Student: Which surface of the target does the binder cover?

Tutor: An exposed strand edge and the neighbouring helices of a universal stress protein from Burkholderiaceae. Nothing here is measured in a lab: structures and outcomes alike are computed.

Student: Here is the target: MYDNIVVALDGSEASKCALSEAIQLARLAHGKLTAVYVLDQSAAFTYAGACDPHLLTDAARQVGQSLLDGALAQMRELDVTGEAEIVETQGIAEDIAGALIRCVQRRGADLLVMGTHGRRGVRRMVIGSVAERCVRLATCPVLLIREEAKTEHDTPA

And the starting binder, 87 residues long: SDEDDTIELIRKIGDPERYLYRIRIGGREYLIVIPASVAAELLRDMPSSRIRDLRRLARDEEFRRNPSAYMLVKLLLRIAEEREREQ

Computed backbone of the complex, before any changes:
Amino acid sequence: MYDNIVVALDGSEASKCALSEAIQLARLAHGKLTAVYVLDQSAAFTYAGACDPHLLTDAARQVGQSLLDGALAQMRELDVTGEAEIVETQGIAEDIAGALIRCVQRRGADLLVMGTHGRRGVRRMVIGSVAERCVRLATCPVLLIREEAKTEHDTPA
Amino acid sequence: SDEDDTIELIRKIGDPERYLYRIRIGGREYLIVIPASVAAELLRDMPSSRIRDLRRLARDEEFRRNPSAYMLVKLLLRIAEEREREQ
């Protein structure tokens, strides 16, 4: 168990926490860790008439690559064997969760690590729609990480 | 303290069946969803001597300083205990 871990990144604080936990698990198991960013191509289909879809895809890819480069640097600093992958959604019917699970299955992952929710900040007891879909689709355990140190009554400031 | 550590089965989910656990260890909270088939496979390969080894490891103070590893060992032990009670 935990010989082959996939961690999903989207730039949220929850996903940064998920990466940190996944690295610690991979260190202990002497396992492989793959950081995955899903490039959701639905925006290209939606805005094809309004702007060049290549511009939207290129920008999103650059954001994803930057997140993955950071994850690889963190893995190297902590001496974890790791890889990074951008996974693109396929067609209109596949969502982010579908692409994640396709990657998990293709890589033979025995654990998926992800944040409880995406970039919209902290919500108590809320499992985001991507995470909820992943737990229903996955054939391996899914470890859900929420960000630390903040509660609903805390005020940033 | 480890007296505040909890592993709670929140619910069984879906078809095929999955177990949602909430795990609180060292002030951290984890949620993990485990397919029932994976839990059964893990227990099938877990003889009594390995369960005893996991119990020993869970009491090791140096090991417990690693919350992620400790969480996983405690979860495996909880699943094993629940299976014994159901039989």

How do they meet?

Tutor: The binder's third strand pairs with target Val142 and Leu144, while its third helix rests against target Leu25 and Leu28. Each trial makes replacements in the reference, the best binder so far.

Student: Trial 1 makes Arg18Pro, Leu31Phe, Asp45Asn and Asn66Lys. Arg18 hydrogen-bonds to the backbone of target Val135, Arg136 and Ala138, and Leu31 pairs with and packs against target Leu144. Asp45 has no steady partner, and Asn66 grazes target Leu28. Would this improve predicted binding?

Tutor: No, a setback, and the complex cannot be modelled reliably. Proline cannot supply arginine's hydrogen bonds, a plausible cause, but the replacements come together.

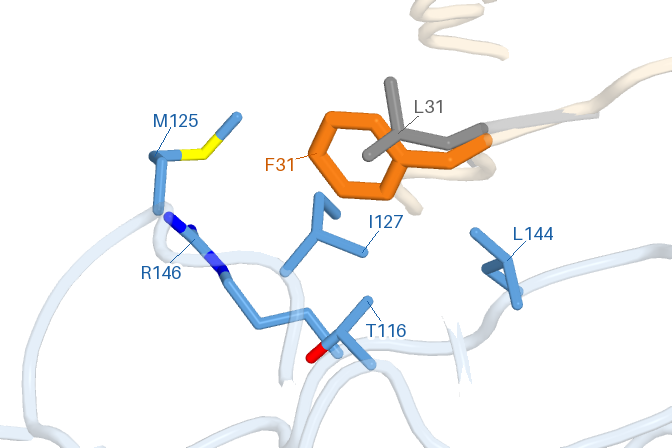
Leu31Phe near target Met125, Leu144 and Arg146, with the old side chain gray, the new one orange and target residues blue. Here and below, any dashes link polar atoms that lie close in one sampled model; the text goes by what most predictions agree on, which may be fewer bonds.

Student: Trial 2 is Asn66Glu alone, at that loop position grazing target Leu28. Is it a predicted improvement?

Tutor: Yes, and it becomes the reference. Glu66 forms a salt bridge with target Arg27 and packs against Leu28, probably helped by its negative charge and longer reach.

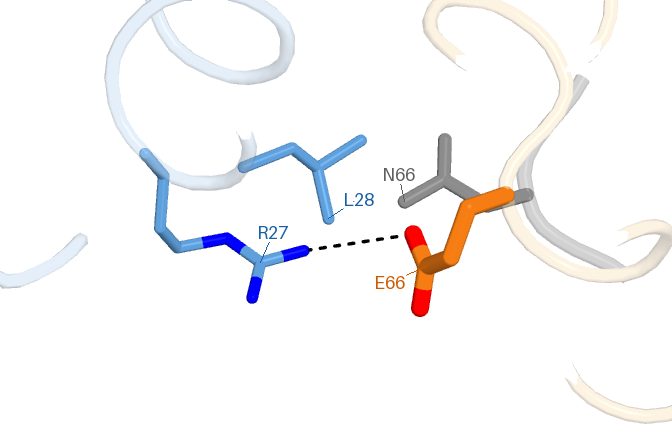
Asn66Glu beside target Arg27 and Leu28.

Student: Trial 3 combines Glu66Asp, at that salt bridge, with Tyr30Asn in the third strand. Tyr30 hydrogen-bonds to target Glu21 and lies against it, Leu143 and Ile145. True or false: predicted affinity rises.

Tutor: True, and both are kept. Asn30 touches target Ile145 and hydrogen-bonds to the backbone of Arg146. Asp66 has no steady contact, while binder Leu31 gains target Met125. The new contacts may outweigh the losses, though neither replacement is isolated.

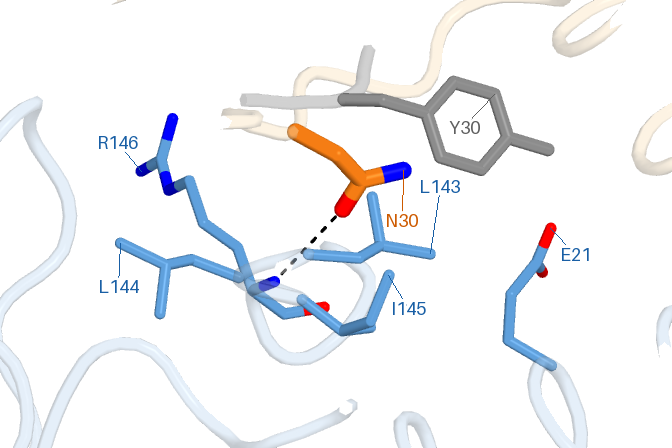
Tyr30Asn near target Glu21, Leu143, Ile145 and Arg146.

Student: Trial 4 is Leu31Phe alone. Leu31 now packs against target Met125, Ile127 and Leu144. Does modelled binding improve on the reference?

Tutor: Yes, so it carries forward. Phe31 keeps the strand pairing and touches target Met125, Leu144 and Arg146. A broad ring probably covers this largely hydrophobic patch better.

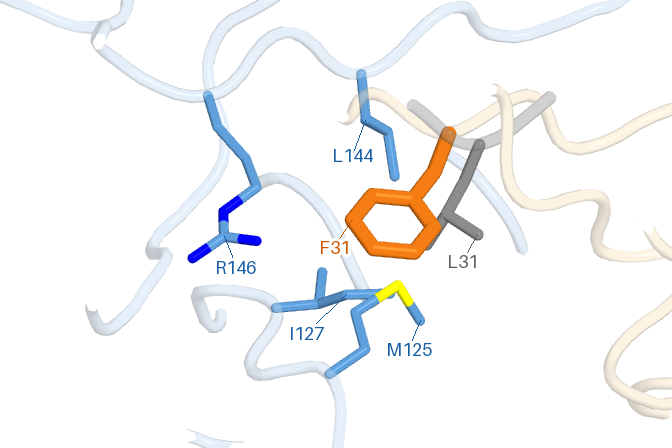
Leu31Phe among target Met125, Ile127, Leu144 and Arg146.

Student: Trial 5 is Arg18Pro alone, in the second strand, where arginine bonds to the backbone of target Val135, Arg136 and Ala138. Is the variant predicted to bind less well?

Tutor: Yes, predicted binding is far weaker, with no dependable placement, so the reference stays. Arginine probably caps the carbonyl oxygens exposed where a target helix ends. Proline cannot, and may also distort the binder's strand.

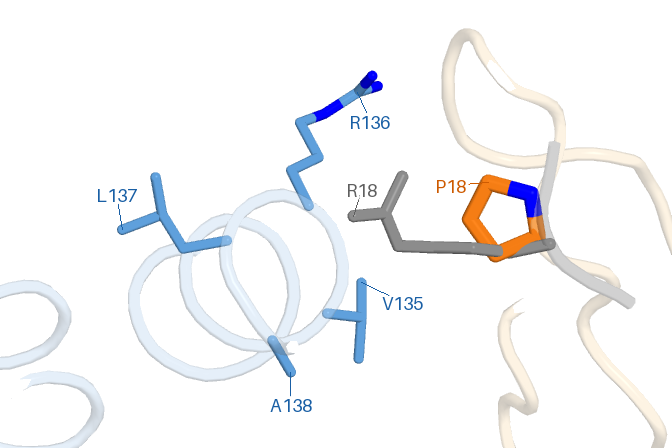
Arg18Pro beside target Val135, Arg136 and Ala138.

Student: Trial 6 makes Asp4Lys, Arg18Glu, Phe31Asp and Val38Ile. Asp4 has no steady partner, Arg18 holds that helix end, Phe31 covers target Met125, Leu144 and Arg146, and Val38 touches target Pro141. Would swapping to this help predicted binding?

Tutor: No, it is a large setback, and the binder's position becomes uncertain. Acids facing backbone oxygens and a hydrophobic patch both look costly, but their shares cannot be separated.

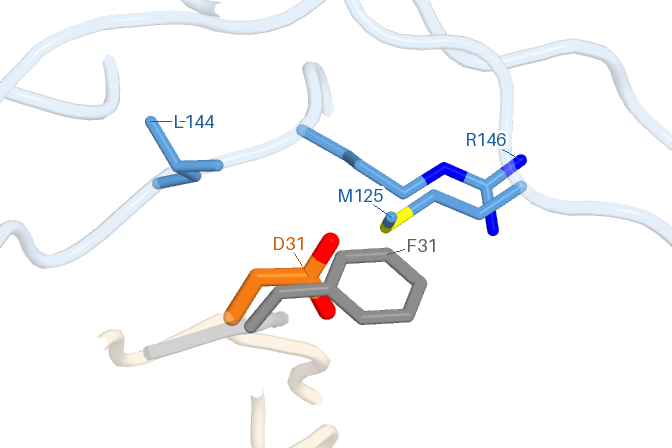
Phe31Asp laid onto the reference's pose, near target Met125, Leu144 and Arg146.

Student: Trial 7 is Glu29His, in the third strand. Glu29 forms a salt bridge with target Arg146. Is this a computed improvement?

Tutor: No, it is neither better nor worse, so Glu29 stays. Histidine hydrogen-bonds to and packs against the same arginine, which may compensate for the lost charge pair.

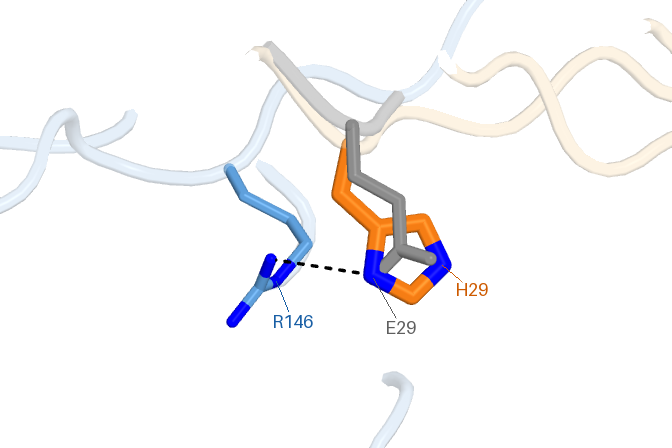
Glu29His beside target Arg146.

Student: Trial 8 is Met71Ala, in the third helix. Met71 only brushes target Glu21 and Leu25. True or false: predicted affinity goes up.

Tutor: False; it falls sharply, and Met71 stays. Ala71 has no steady contact. Binder Arg28 now packs against target Glu148, and binder Asp66 touches target Leu28 but nears the like-charged Glu21. The contacts hardly explain so large a drop; perhaps methionine's bulk holds its helix in position.

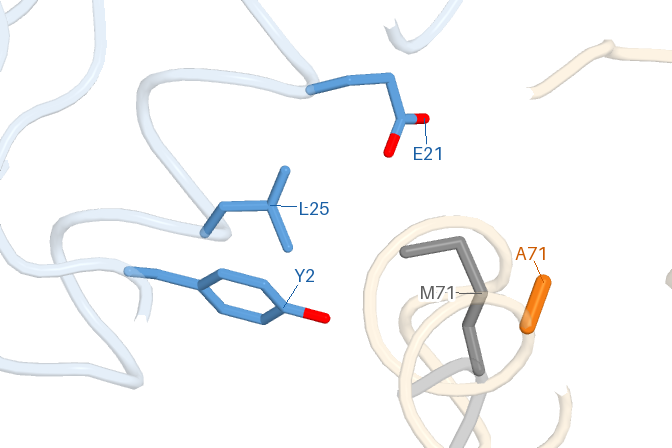
Met71Ala near target Tyr2, Glu21 and Leu25.

Student: Trial 9 is Arg18Asp, where arginine bonds to the target's helix end. Has modelled binding improved?

Tutor: No, it declines greatly, with no trustworthy complex, and Arg18 remains. Aspartate is short and offers backbone oxygens no side-chain donor. This suggests that the trouble with proline goes beyond strand distortion.

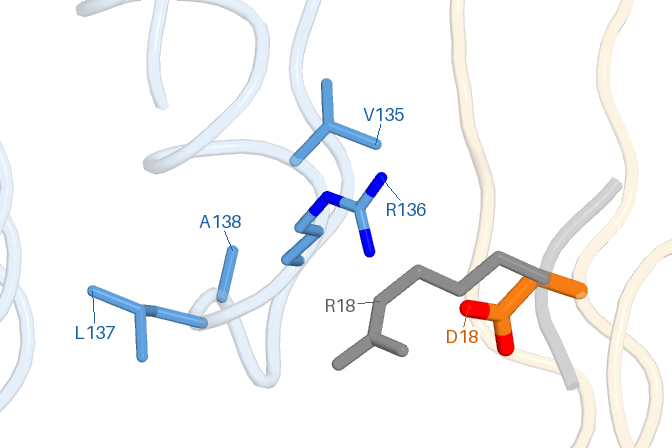
Arg18Asp beside target Val135, Arg136 and Ala138.

Student: Trial 10 makes Arg18Lys, Glu29Asp, Phe31Tyr and Met71Phe. The old residues respectively hold the target's helix end, bridge to its Arg146, cover its Leu144 patch and brush its Glu21 and Leu25. Is this variant expected to bind less well than the reference?

Tutor: Yes, predicted binding is weaker, so none is kept. Lys18 bonds to target Val135 and Ala138 but misses Arg136, and the shorter Asp29 loses the salt bridge. Tyr31 keeps the ring's contacts, and Phe71 grazes target Leu25. The thinner polar network may be responsible, though no replacement is isolated.

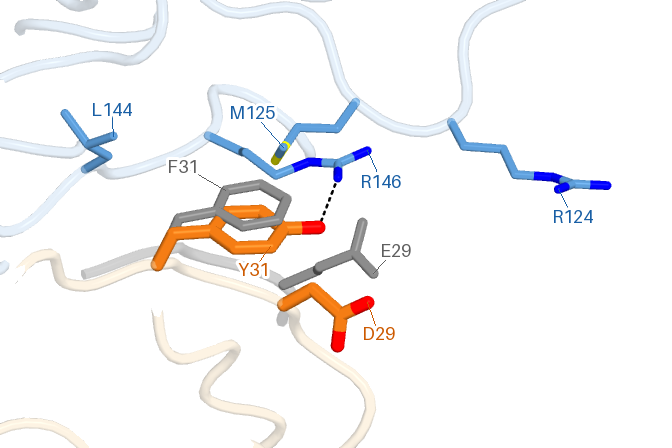
Phe31Tyr and Glu29Asp near target Met125, Leu144 and Arg146.

Student: Trial 11 is Arg28Lys, in the third strand. Arg28 forms salt bridges with target Glu21 and Glu148. Would the swap improve predicted binding?

Tutor: No, it is a lateral change, and Arg28 stays. Lysine loses target Glu21 but bridges to and packs against Glu148, so keeping a positive charge may suffice.

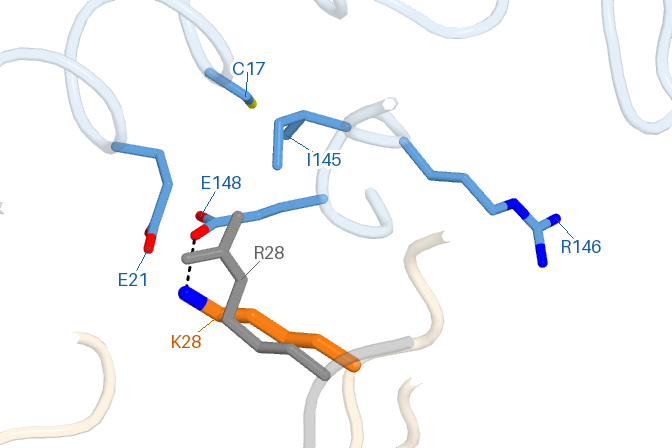
Arg28Lys near target Glu21, Arg146 and Glu148.

Student: Trial 12 makes Val33Ala, Ala39Lys, Asp66Glu and Ser68Pro. Val33 pairs with target Val142 and touches Val135. Ala39 has no steady partner, Asp66 grazes target Leu28, and Ser68 hydrogen-bonds to target Glu21 and touches Leu25. Is this a predicted improvement?

Tutor: Yes, and all carry forward. Ala33 keeps valine's contacts, Pro68 rests on target Gln24 and Leu25, and Lys39 and Glu66 lack steady partners. In the binder's first strand, Arg11 gains a salt bridge with target Glu132, and Ile13 packs against target Val135 and Arg136. The smaller alanine may let that strand approach, but the credit belongs to the set.

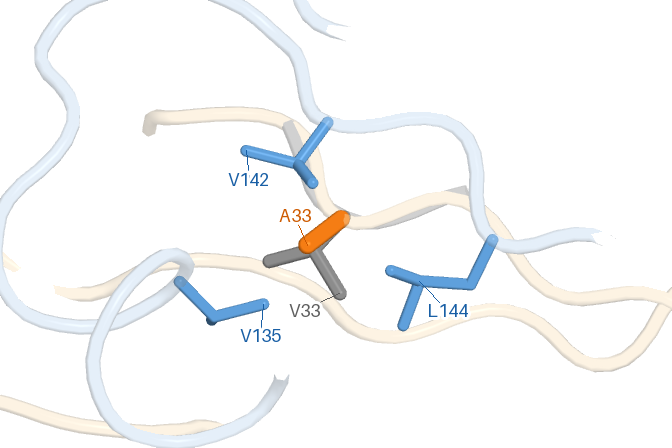
Val33Ala near target Val135, Val142 and Leu144.

Student: Trial 13 makes Asn30Tyr, Ala33Val, Lys39Tyr and Pro68Ser. Asn30 contacts target Ile145 and Arg146, Ala33 meets target Val135 and Val142, Lys39 has no steady partner, and Pro68 touches target Gln24 and Leu25. True or false: computed affinity rises.

Tutor: False; it drops steeply, and the reference stands. Tyr30 packs against target Leu143 and Ile145, Ser68 regains target Glu21, Val33 keeps alanine's partners, and Tyr39 finds none. Despite some added packing elsewhere, binder Arg11 and Ile13 lose their contacts. That fits valine crowding out the first strand, without proving it.

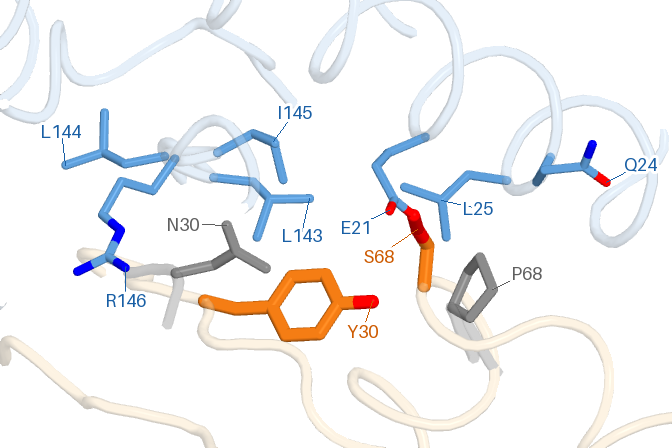
Asn30Tyr and Pro68Ser near target Glu21, Leu25, Leu143 and Ile145.

Student: Trial 14 makes Arg11Thr, Arg18Glu and Phe31Gln. Arg11 bridges to target Glu132, Arg18 holds the helix end, and Phe31 now covers target Thr116, Val126 and Leu144. Does modelled binding improve?

Tutor: No, it declines greatly, no reliable arrangement emerges, and none is kept. A charge pair, hydrogen-bond donors and an aromatic ring vanish together, and any could contribute.

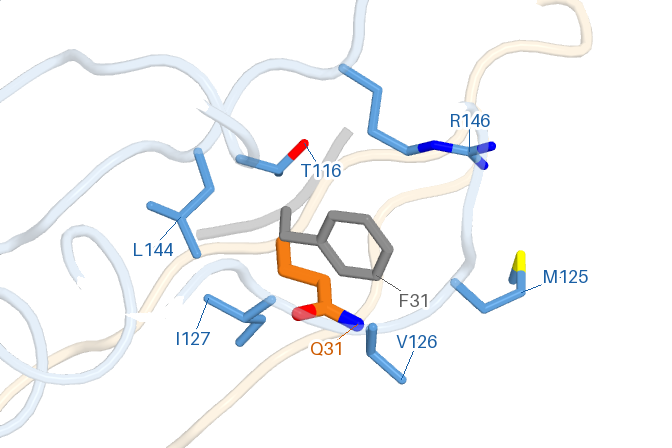
Phe31Gln near target Thr116, Val126 and Leu144.

Student: Trial 15 makes Asn30Tyr, Asp53Glu and Pro67Leu. Asn30 touches target Ile145 and bonds to the backbone of Arg146; the others have no steady partners. Is the variant predicted to bind less well?

Tutor: No, better binding is predicted, making this the reference. Tyr30 hydrogen-bonds to target Glu21 and packs against it, Leu143 and Ile145. Leu67 grazes target Glu21 and Gln24, and Glu53 makes no steady contact. Binder Pro68 trades target Gln24 for Glu21, and binder Arg28 loses target Glu148. Tyrosine may help, but it appears in both better and worse combinations, so context probably matters.

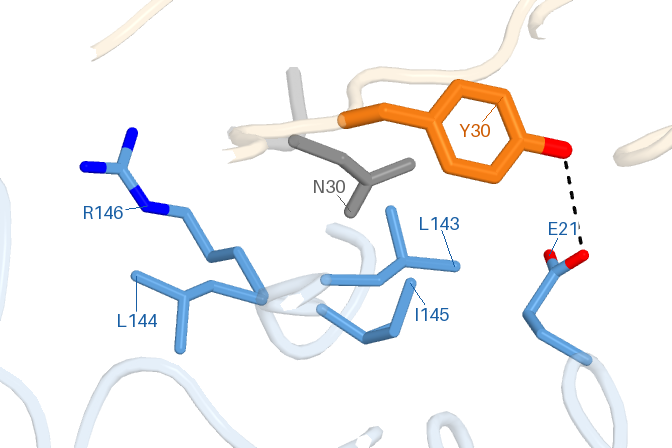
Asn30Tyr near target Glu21, Leu143, Ile145 and Arg146.

Student: Trial 16 makes Arg18Gln, Arg28Ala, Phe31Leu and Ile32Thr. Arg18 holds the helix end and Arg28 bridges to target Glu21. Phe31 covers target Val126, Leu144 and Arg146, and Ile32 covers target Pro141 and Leu143. Would swapping improve predicted binding?

Tutor: No, it is a large setback, and the binder cannot be placed with confidence. Losing positive charges and hydrophobic bulk together probably undermines the interface.

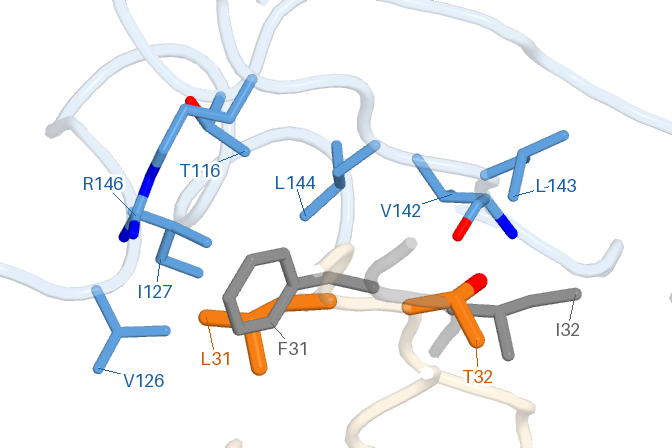
Phe31Leu and Ile32Thr laid onto the reference's pose, near target Val126, Leu143 and Leu144.

Student: Which design is best overall?

Tutor: The one from trial 15, predicted to bind far better than the start, with a confidently modelled interface. It carries Leu31Phe, Val33Ala, Ala39Lys, Asp53Glu, Asn66Glu, Pro67Leu and Ser68Pro.

Its sequence is: SDEDDTIELIRKIGDPERYLYRIRIGGREYFIAIPASVKAELLRDMPSSRIRELRRLARDEEFRRELPAYMLVKLLLRIAEEREREQ

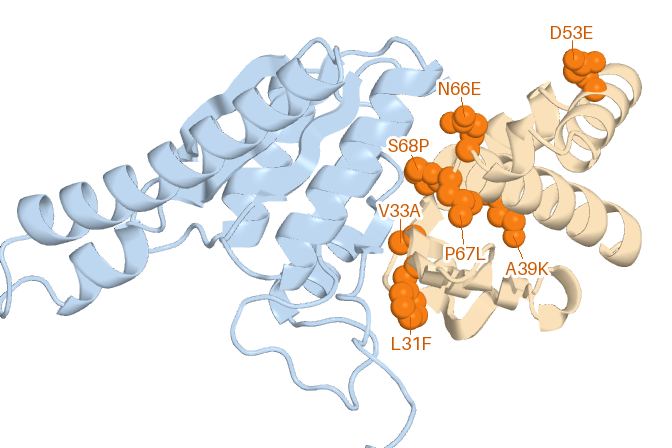
The final complex, with the target pale blue, the binder pale orange and side chains that differ from the start as orange spheres.

Student: So what does this target want from a binder?

Tutor: The predictions favor a strand paired with target Val142 and Leu144, carrying phenylalanine at binder position 31 and hydrophobic cover for target Pro141 and Leu143 from Ile32. They favor arginine at binder position 18, bonding to the target's helix end, and methionine over alanine at 71.

With less certainty, they favor a small residue at binder position 33, alongside Arg11 and Ile13 reaching target Glu132 and Val135, and Pro68 against target Leu25. Around the rim, binder position 28 accepts arginine or lysine, 29 glutamate or histidine, and 30 tyrosine or asparagine, depending on context. Above all, they favor avoiding proline or an acid at binder position 18, and keeping the bulk at 71.